The target was a velvet domain-containing protein from Penicillium, possibly a single domain of the full protein. Its site was a face of beta strands and an adjoining loop, approached by an antibody Fv.

Target sequence: MAAREFNLTFEAAPPANVRPGVPFAIPMVIAVRPIGTPASSGHHLVVNASLRDENCTAAAVELGGSLTASVISGRATFSSLMIPRPGRYRIRVMLSAATNNGVVTKEYVDSEVINVNAAA

Starting Fv: VH: QVQLVQSGAEVKKPGSSVKVSCKASGYTFTLNVYSWVRQAPGQGLEYLGIIVELFNIPNYNEKFKGRVTITADKSTSTAYMELSSLRSEDTAVYYCAREDVFPEEPHVTTMVWGQGTMVTVSS VL: DVVMTQSPLSLPVTLGQPASISCRSSQSLLDSDGDTRLYWFQQRPGQSPRRLIYKASNRDSGVPDRFSGSGSGTDFTLKISRVEAEDVGVYYCMQTIQAPPTFGQGTKLEIK

The predicted pose of the binder on its target:
């Protein structure tokens, strides 16, 4: 396992409770901070959001909204995220670098549990 | 399933330009790379350049810098390669290829190739 | 540029017998993330190339398990445990450790 080049943290986390199909009230924001002087610091950085079950053992099928965001000034913002099905999930945010030879995946971070239910 | 369909064969005179298209059908996944590779008759493979679709910023093999232009149009899922100032040694089959990166399995990729476009440059 | 040297350039093989193709790079293909930036492609007669192996040893989906990749650093091998008629074609290694990506010269596999 290669050394980490970046620390990823939720500056604005997903809601702990949300109704199915309702976009998050506050955009999710990821802070991306270099560790030292990483080789990828001069590349375009992109983050992708995907949905995992609450134990992060399997990918869940559906996460809506804009699932890809560029990292600008150490931050990436996901607007209009929504989860259509009731359940308990986490959002995984995966960092990738666009290099001269393609896209290389780097690090990820998982959110706390998101409870999706009609009573929220 | 993703398929890549390239534009048809071209016959060009030296000094002119050719623009080859590469249309993807299937997924609307947004994290992908288009590559352009050529193969002269009876020869091996030679890389021209890439484009990461999200950023629409290409990277070229320096051998072709100044003569090659690579672009992508996300709204039509189409990549383009234009080669200018054509010479007889540019006669080749030109391939596009697309690699997709999946957020759920980021260390696994898929790669699909177009059928190739023959470009003949005759004096 | 990183130079990729394949051997042999021509490989006649009897059906059902093993085949082995060597690829050597002019510098290490081990990237800082621990991945080895070495790939194998097959080009059947009259067809587009097809990726067989990514990151030195991982088979692409749909590639038969008689194909295997191995090696590290600068020396790599593609093996076919039992050659079938459909395996006829030209095989290329390729590196992506440095721009531009570069291919080996190709190895033409034929049934003798």
């Amino acid at each position: 396992m290669a050394a980490r080049e970046f620390n990823l943290t939720f500056e604005a986390a997903p809601p702990a409770n949300v109704r199915p199909g309702v976009p998050f009230a506050i955009p999710m924001v990821i802070a991306v901070r270099p560790i030292g002087t990483p080789a990828s610091s001069g590349h375009h950085l992109v983050v992708n959001a995907s949905l995992r079950d609450e134990n992060c053992t399997a990918a869940a099928v559906e996460l809506g909204g804009s699932l890809t965001a560029s990292v600008i000034s150490g931050r990436a913002t996901f607007s209009s995220l929504m989860i259509p099905r009731p359940g308990r999930y986490r959002i995984r945010v995966m960092l990738s670098a666009a290099t001269n030879n393609g896209v290389v995946t780097k690090e990820y971070v998982d959110s706390e549990v998101i409870n999706v239910n009609a009573a929220a | 399933q993703v398929q890549l369909v390239q534009s048809g064969a071209e016959v060009k005179k030296p000094g002119s330009s050719v623009k080859v298209s590469c249309k993807a059908s299937g997924y609307t996944f947004t994290l992908n790379v288009y590559s352009w590779v050529r193969q002269a008759p009876g020869q091996g493979l030679e890389y021209l350049g890439i484009i990461v679709e999200l950023f629409n910023i290409p990277n070229y093999n320096e051998k072709f810098k100044g003569r090659v232009t690579i672009t992508a149009d996300k709204s039509t899922s189409t990549a383009y390669m234009e080669l200018s100032s054509l010479r007889s040694e540019d006669t080749a089959v030109y391939y596009c290829a697309r690699e997709d990166v999946f957020p759920e399995e980021p260390h696994v990729t898929t790669m699909v190739w177009g059928q190739g476009t023959m470009v003949t440059v005759s004096s | 540029d990183v130079v990729m040297t394949q051997s042999p350039l021509s490989l006649p093989v009897t059906l059902g017998q093993p085949a082995s193709i060597s690829c050597r790079s002019s510098q290490s293909l081990l990237d800082s993330d621990g991945d080895t930036r070495l790939y194998w492609f097959q080009q059947r007669p009259g067809q587009s190339p097809r990726r067989l192996i990514y990151k030195a040893s991982n088979r692409d989906s749909g590639v038969p398990d008689r194909f295997s990749g191995s090696g590290s650093g600068t020396d790599f091998t593609l093996k076919i445990s039992r050659v079938e008629a459909e395996d006829v074609g030209v095989y290329y290694c390729m590196q992506t450790i440095q721009a531009p990506p570069t291919f080996g010269q190709g190895t033409k596999l034929e049934i003798k």

Every structure and binding outcome described here was computed, and none was measured. Binder residues carry H: for the heavy chain or L: for the light chain, and target residues have no prefix. Numbering runs sequentially along each chain and follows no antibody scheme. The starting Fv served as the first lead.

In terms of predicted binding, swapping L: proline 100 to leucine was a large step backward from the current lead. The proline, in CDR-L3, had only grazed Asn101, and the mutant could not be placed reliably on the target. With so little direct contact to lose, the ring may have mattered for holding the loop in shape.

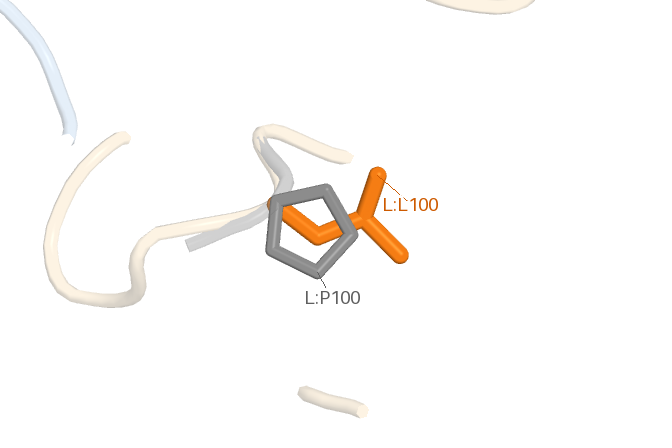
The swap of L: proline 100 to leucine, with the old side chain gray and the new one orange; target residues, blue in close-ups, were too distant to draw. Only one of the repeated predictions is pictured each time, with dashes for its possible hydrogen bonds; the description keeps to bonds found in a majority of the models.

When introduced into CDR-H1, H: valine 33 to isoleucine impaired modelled binding. The valine had rested against Gly102, whereas the mutant gave no dependable bound structure. An extra methylene group probably crowded a spot close to the target backbone.

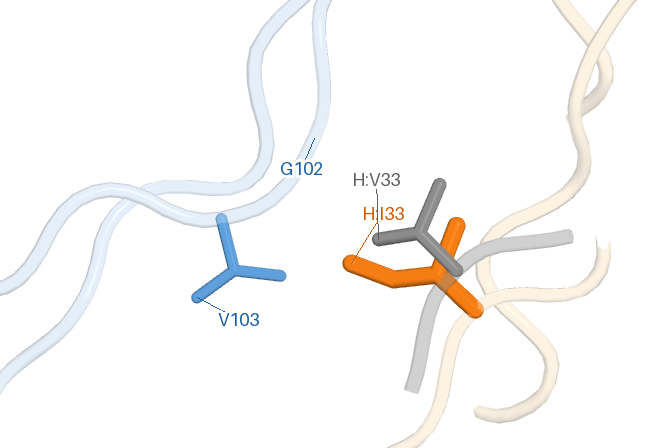
H: valine 33 to isoleucine, beside Gly102 and Val103.

For H: phenylalanine 55 to tyrosine, the takeaway was that predicted binding deteriorated. This CDR-H2 ring had lain against His44, Val46 and Ala98, and the mutant's placement was uncertain. The largely nonpolar patch may have offered the added hydroxyl too little to make up for lost water.

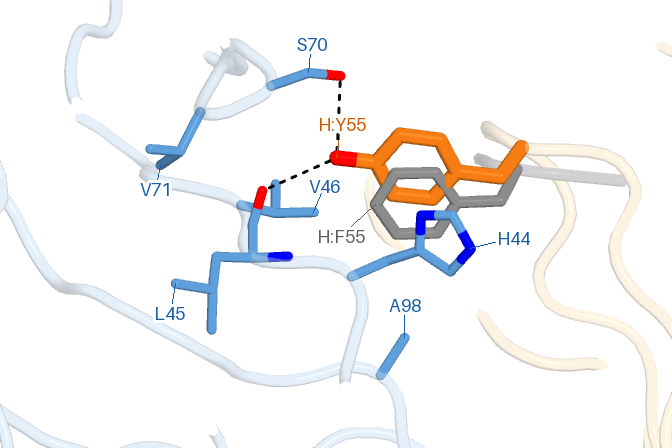
H: phenylalanine 55 to tyrosine, with His44, Val46, Ser70 and Ala98.

The computed binding call for H: glutamate 104 to glycine was a gain, and this mutant became the current lead. The glutamate, in CDR-H3, had leaned on Ser50 and Ala59, while the glycine instead used its backbone to hydrogen-bond with Arg52. Elsewhere, L:Thr96 lost its packing against Asn101. Glycine plausibly helped by removing a charge that had no partner and letting the backbone turn toward the target.

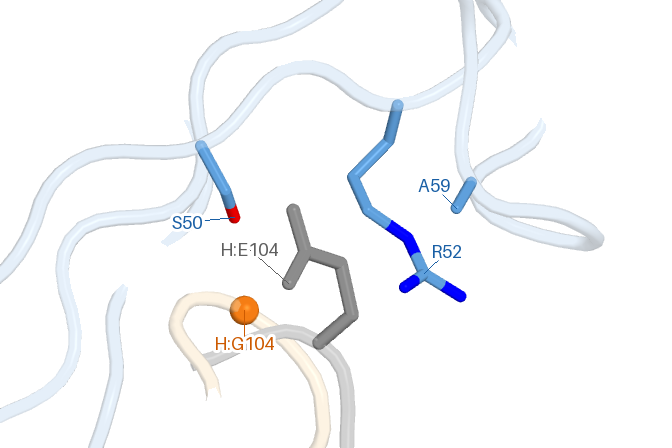
H: glutamate 104 to glycine, near Ser50, Arg52 and Ala59.

The H: threonine 30 to serine mutant was predicted to perform on a par with the current lead and was not kept. In CDR-H1, packing against Thr68 gave way to a hydrogen bond with it, and H:Asn59 gained another with Asn100. Such bonds may have done little more than replace bonds to water.

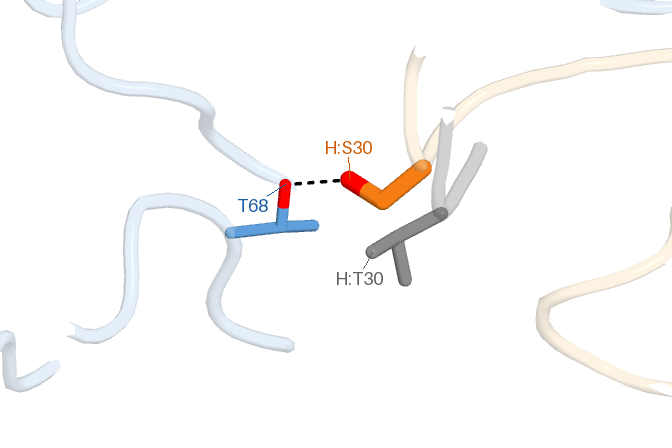
H: threonine 30 to serine, next to Thr68.

In modelled binding, H: phenylalanine 55 to proline was neither a gain nor a loss, so phenylalanine stayed. Proline met His44 and Ala98, as phenylalanine did in the current lead. Nearby, H:Leu31 and H:Val52 both let go of Val103, the former picking up Asn48 and Thr68 and the latter Gly102. A small nonpolar ring apparently served as well as an aromatic one.

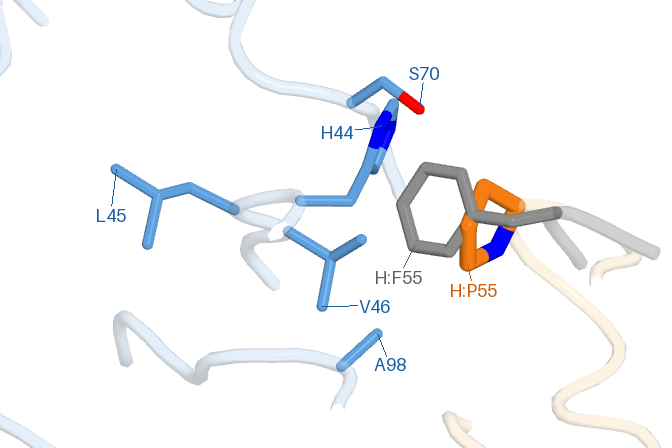
H: phenylalanine 55 to proline, with His44, Val46 and Ala98.

Introducing L: proline 101 to arginine improved predicted binding, and the swap joined H:Gly104 in the current lead. Where the CDR-L3 proline had simply sat against Asn101, arginine hydrogen-bonded to that residue's backbone. L:Ala99 also came to touch Asn101, the H:Gly104 backbone bonded to Arg92, and H:Thr30 traded packing for a hydrogen bond with Thr68. Arginine's long reach and hydrogen-bond donors probably suited the target loop, although the more distant changes may have contributed.

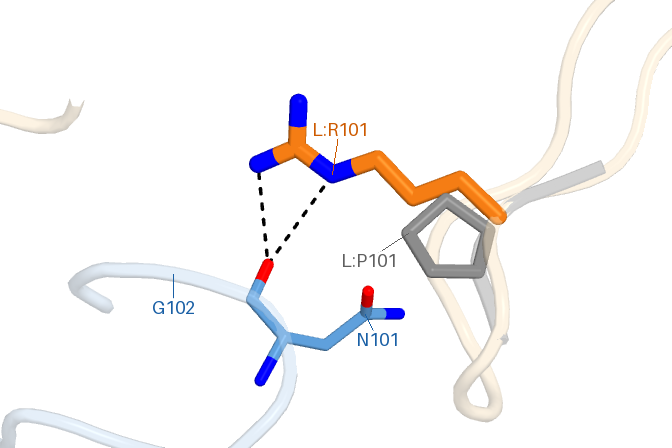
L: proline 101 to arginine, beside Asn101 and Gly102.

With H: threonine 30 to proline, expected binding held steady, and the lead was unchanged. The hydrogen bond to Thr68 disappeared, leaving only a glancing contact. Together with the serine mutant, this suggested that the bond was worth little.

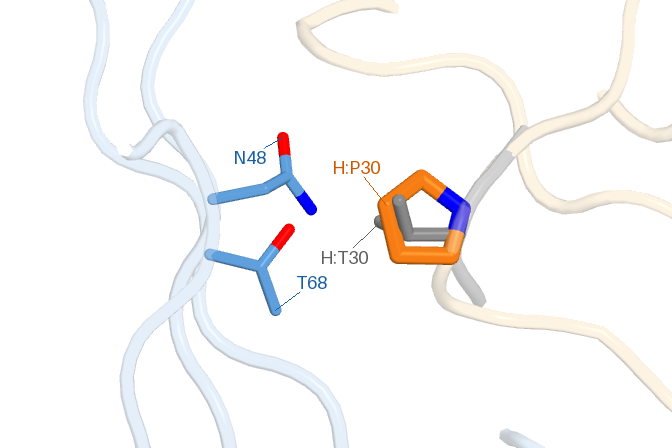
H: threonine 30 to proline, near Asn48 and Thr68.

The predicted binding call for L: glycine 34 to serine was no change, and glycine was retained. In CDR-L1, it had scarcely reached Ala2, whereas serine hydrogen-bonded to that residue's backbone. Chain ends are often mobile, which may explain why a bond so near the start of the target added nothing evident.

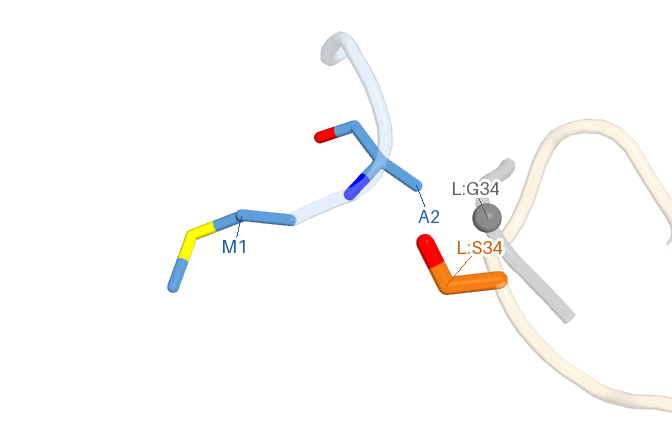
L: glycine 34 to serine, beside Met1 and Ala2.

Against the target, the H: phenylalanine 55 to glutamate mutant was computed to perform worse than the current lead. Glutamate still touched His44 and Ala98 and even hydrogen-bonded to the histidine, but contact with Val46 was lost. Since proline had been tolerated without that contact, the likelier cost was placing a charge on a mostly hydrophobic surface. A preference for nonpolar side chains would also fit the tyrosine result.

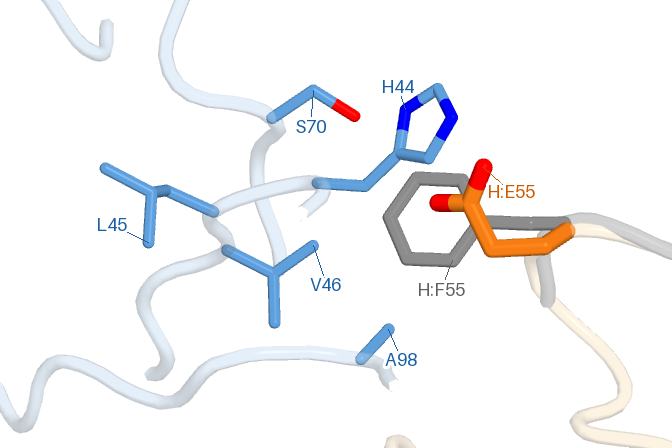
H: phenylalanine 55 to glutamate, with His44, Val46 and Ala98.

As far as predicted binding went, L: glutamine 98 to threonine was neither better nor worse, and it was not carried forward. Both side chains merely brushed Asn101 from CDR-L3, so there seemed to be little interaction at stake.

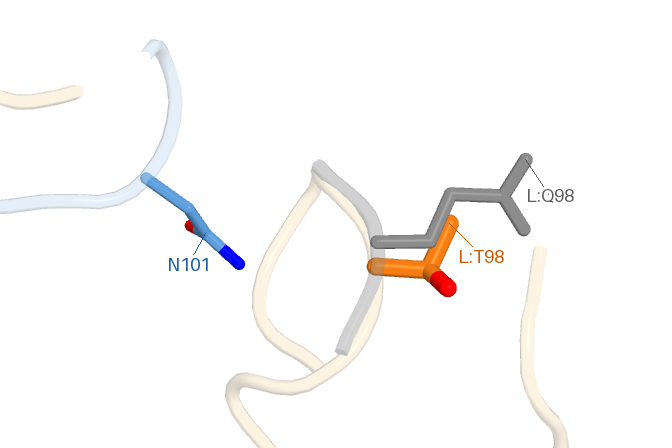
L: glutamine 98 to threonine, next to Asn101.

When made in the current lead, the swap of L: arginine 101 to glutamine weakened modelled binding. Glutamine hardly reached Asn101, and the hydrogen bond to its backbone was gone. So were the bonds from H:Gly104 to Arg92 and from H:Thr30 to Thr68, along with the contact between H:Pro106 and Tyr108. New packing of H:Thr30 against Thr68, H:Pro103 against Asn48 and H:Pro106 against Thr105 did not compensate. Glutamine can also donate hydrogen bonds, so arginine's length or charge probably made the difference.

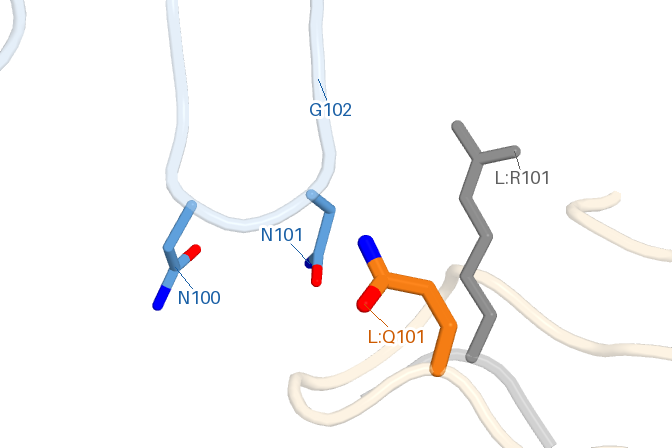
L: arginine 101 to glutamine, near Asn100, Asn101 and Gly102.

The upshot of H: tyrosine 27 to lysine was that computed binding stayed level, and tyrosine remained. Neither residue made lasting contact with the target from this CDR-H1 position. H:Thr30 slipped from hydrogen bonding with Thr68 to simple packing, again without apparent cost.

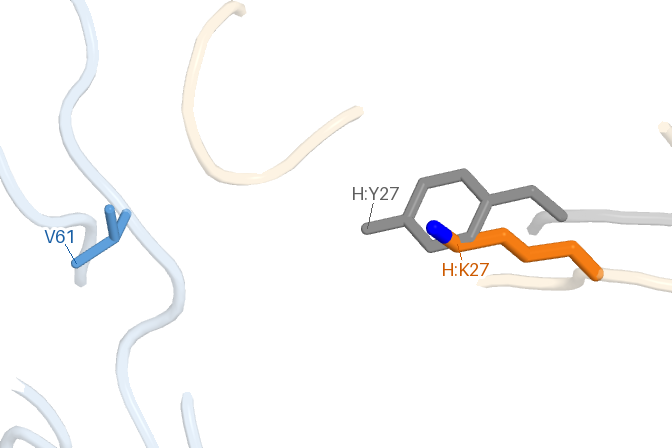
H: tyrosine 27 to lysine, shown with Val61.

For H: valine 33 to alanine, the call was a predicted gain in binding, making this mutant the current lead. Valine had pressed against Gly102 and Val103, while alanine only skimmed Gly102. H:Val52 now reached Gly102 and L:Ser32 hydrogen-bonded to Glu5, though H:Thr30 lost its bond to Thr68. Given the setback with the larger isoleucine, a smaller side chain probably left room for the target loop to settle against neighbouring binder residues.

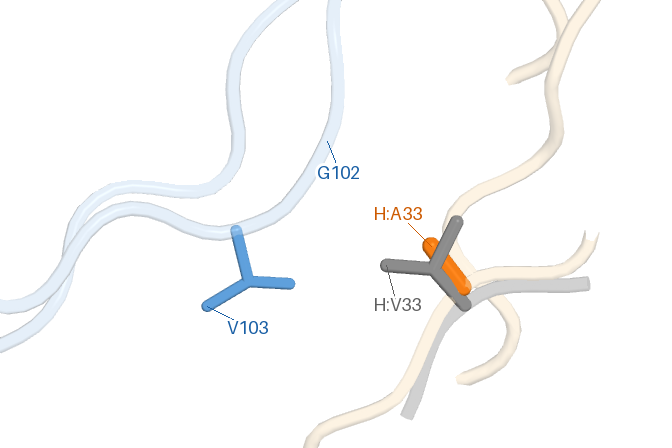
H: valine 33 to alanine, beside Gly102 and Val103.

The best design overall combined H: glutamate 104 to glycine, L: proline 101 to arginine and H: valine 33 to alanine. It was predicted to bind far better than the starting Fv, and its interface was modelled with confidence.

Final Fv: VH: QVQLVQSGAEVKKPGSSVKVSCKASGYTFTLNAYSWVRQAPGQGLEYLGIIVELFNIPNYNEKFKGRVTITADKSTSTAYMELSSLRSEDTAVYYCAREDVFPGEPHVTTMVWGQGTMVTVSS VL: DVVMTQSPLSLPVTLGQPASISCRSSQSLLDSDGDTRLYWFQQRPGQSPRRLIYKASNRDSGVPDRFSGSGSGTDFTLKISRVEAEDVGVYYCMQTIQAPRTFGQGTKLEIK

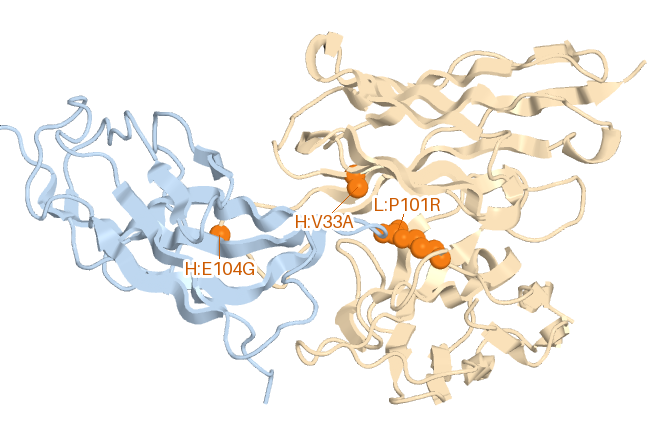
The whole final complex, with the target pale blue, the binder pale orange and the side chains that differ from the start as orange spheres.

Taken together, the predictions favored a binder that held the target loop around Asn101 without crowding it. That meant a long hydrogen-bond donor, arginine, at L:101, a small side chain at H:33, and proline retained at L:100. H:Ile50, L:Ala99 and the backbone of L:Thr96 completed the hold on Asn101. On the strands, the models favored nonpolar side chains over His44, Val46, Ala98 and Val103, supplied by H:Leu31, H:Val52, H:Leu54, H:Phe55, H:Ile57 and H:Val101, though only H:55 among these was varied. In CDR-H3 they preferred glycine at H:104, whose backbone bonded to Arg92 in the final design, alongside a salt bridge from H:Glu105 to Arg52 and H:Pro106 lying against Met94 and Tyr108.

The predictions argued against extra bulk at H:33, a hydroxyl or negative charge at H:55, glutamate at H:104, leucine at L:100, and proline or glutamine at L:101. They were indifferent to the swaps tried at H:27, H:30, L:34 and L:98, even those that added a hydrogen bond.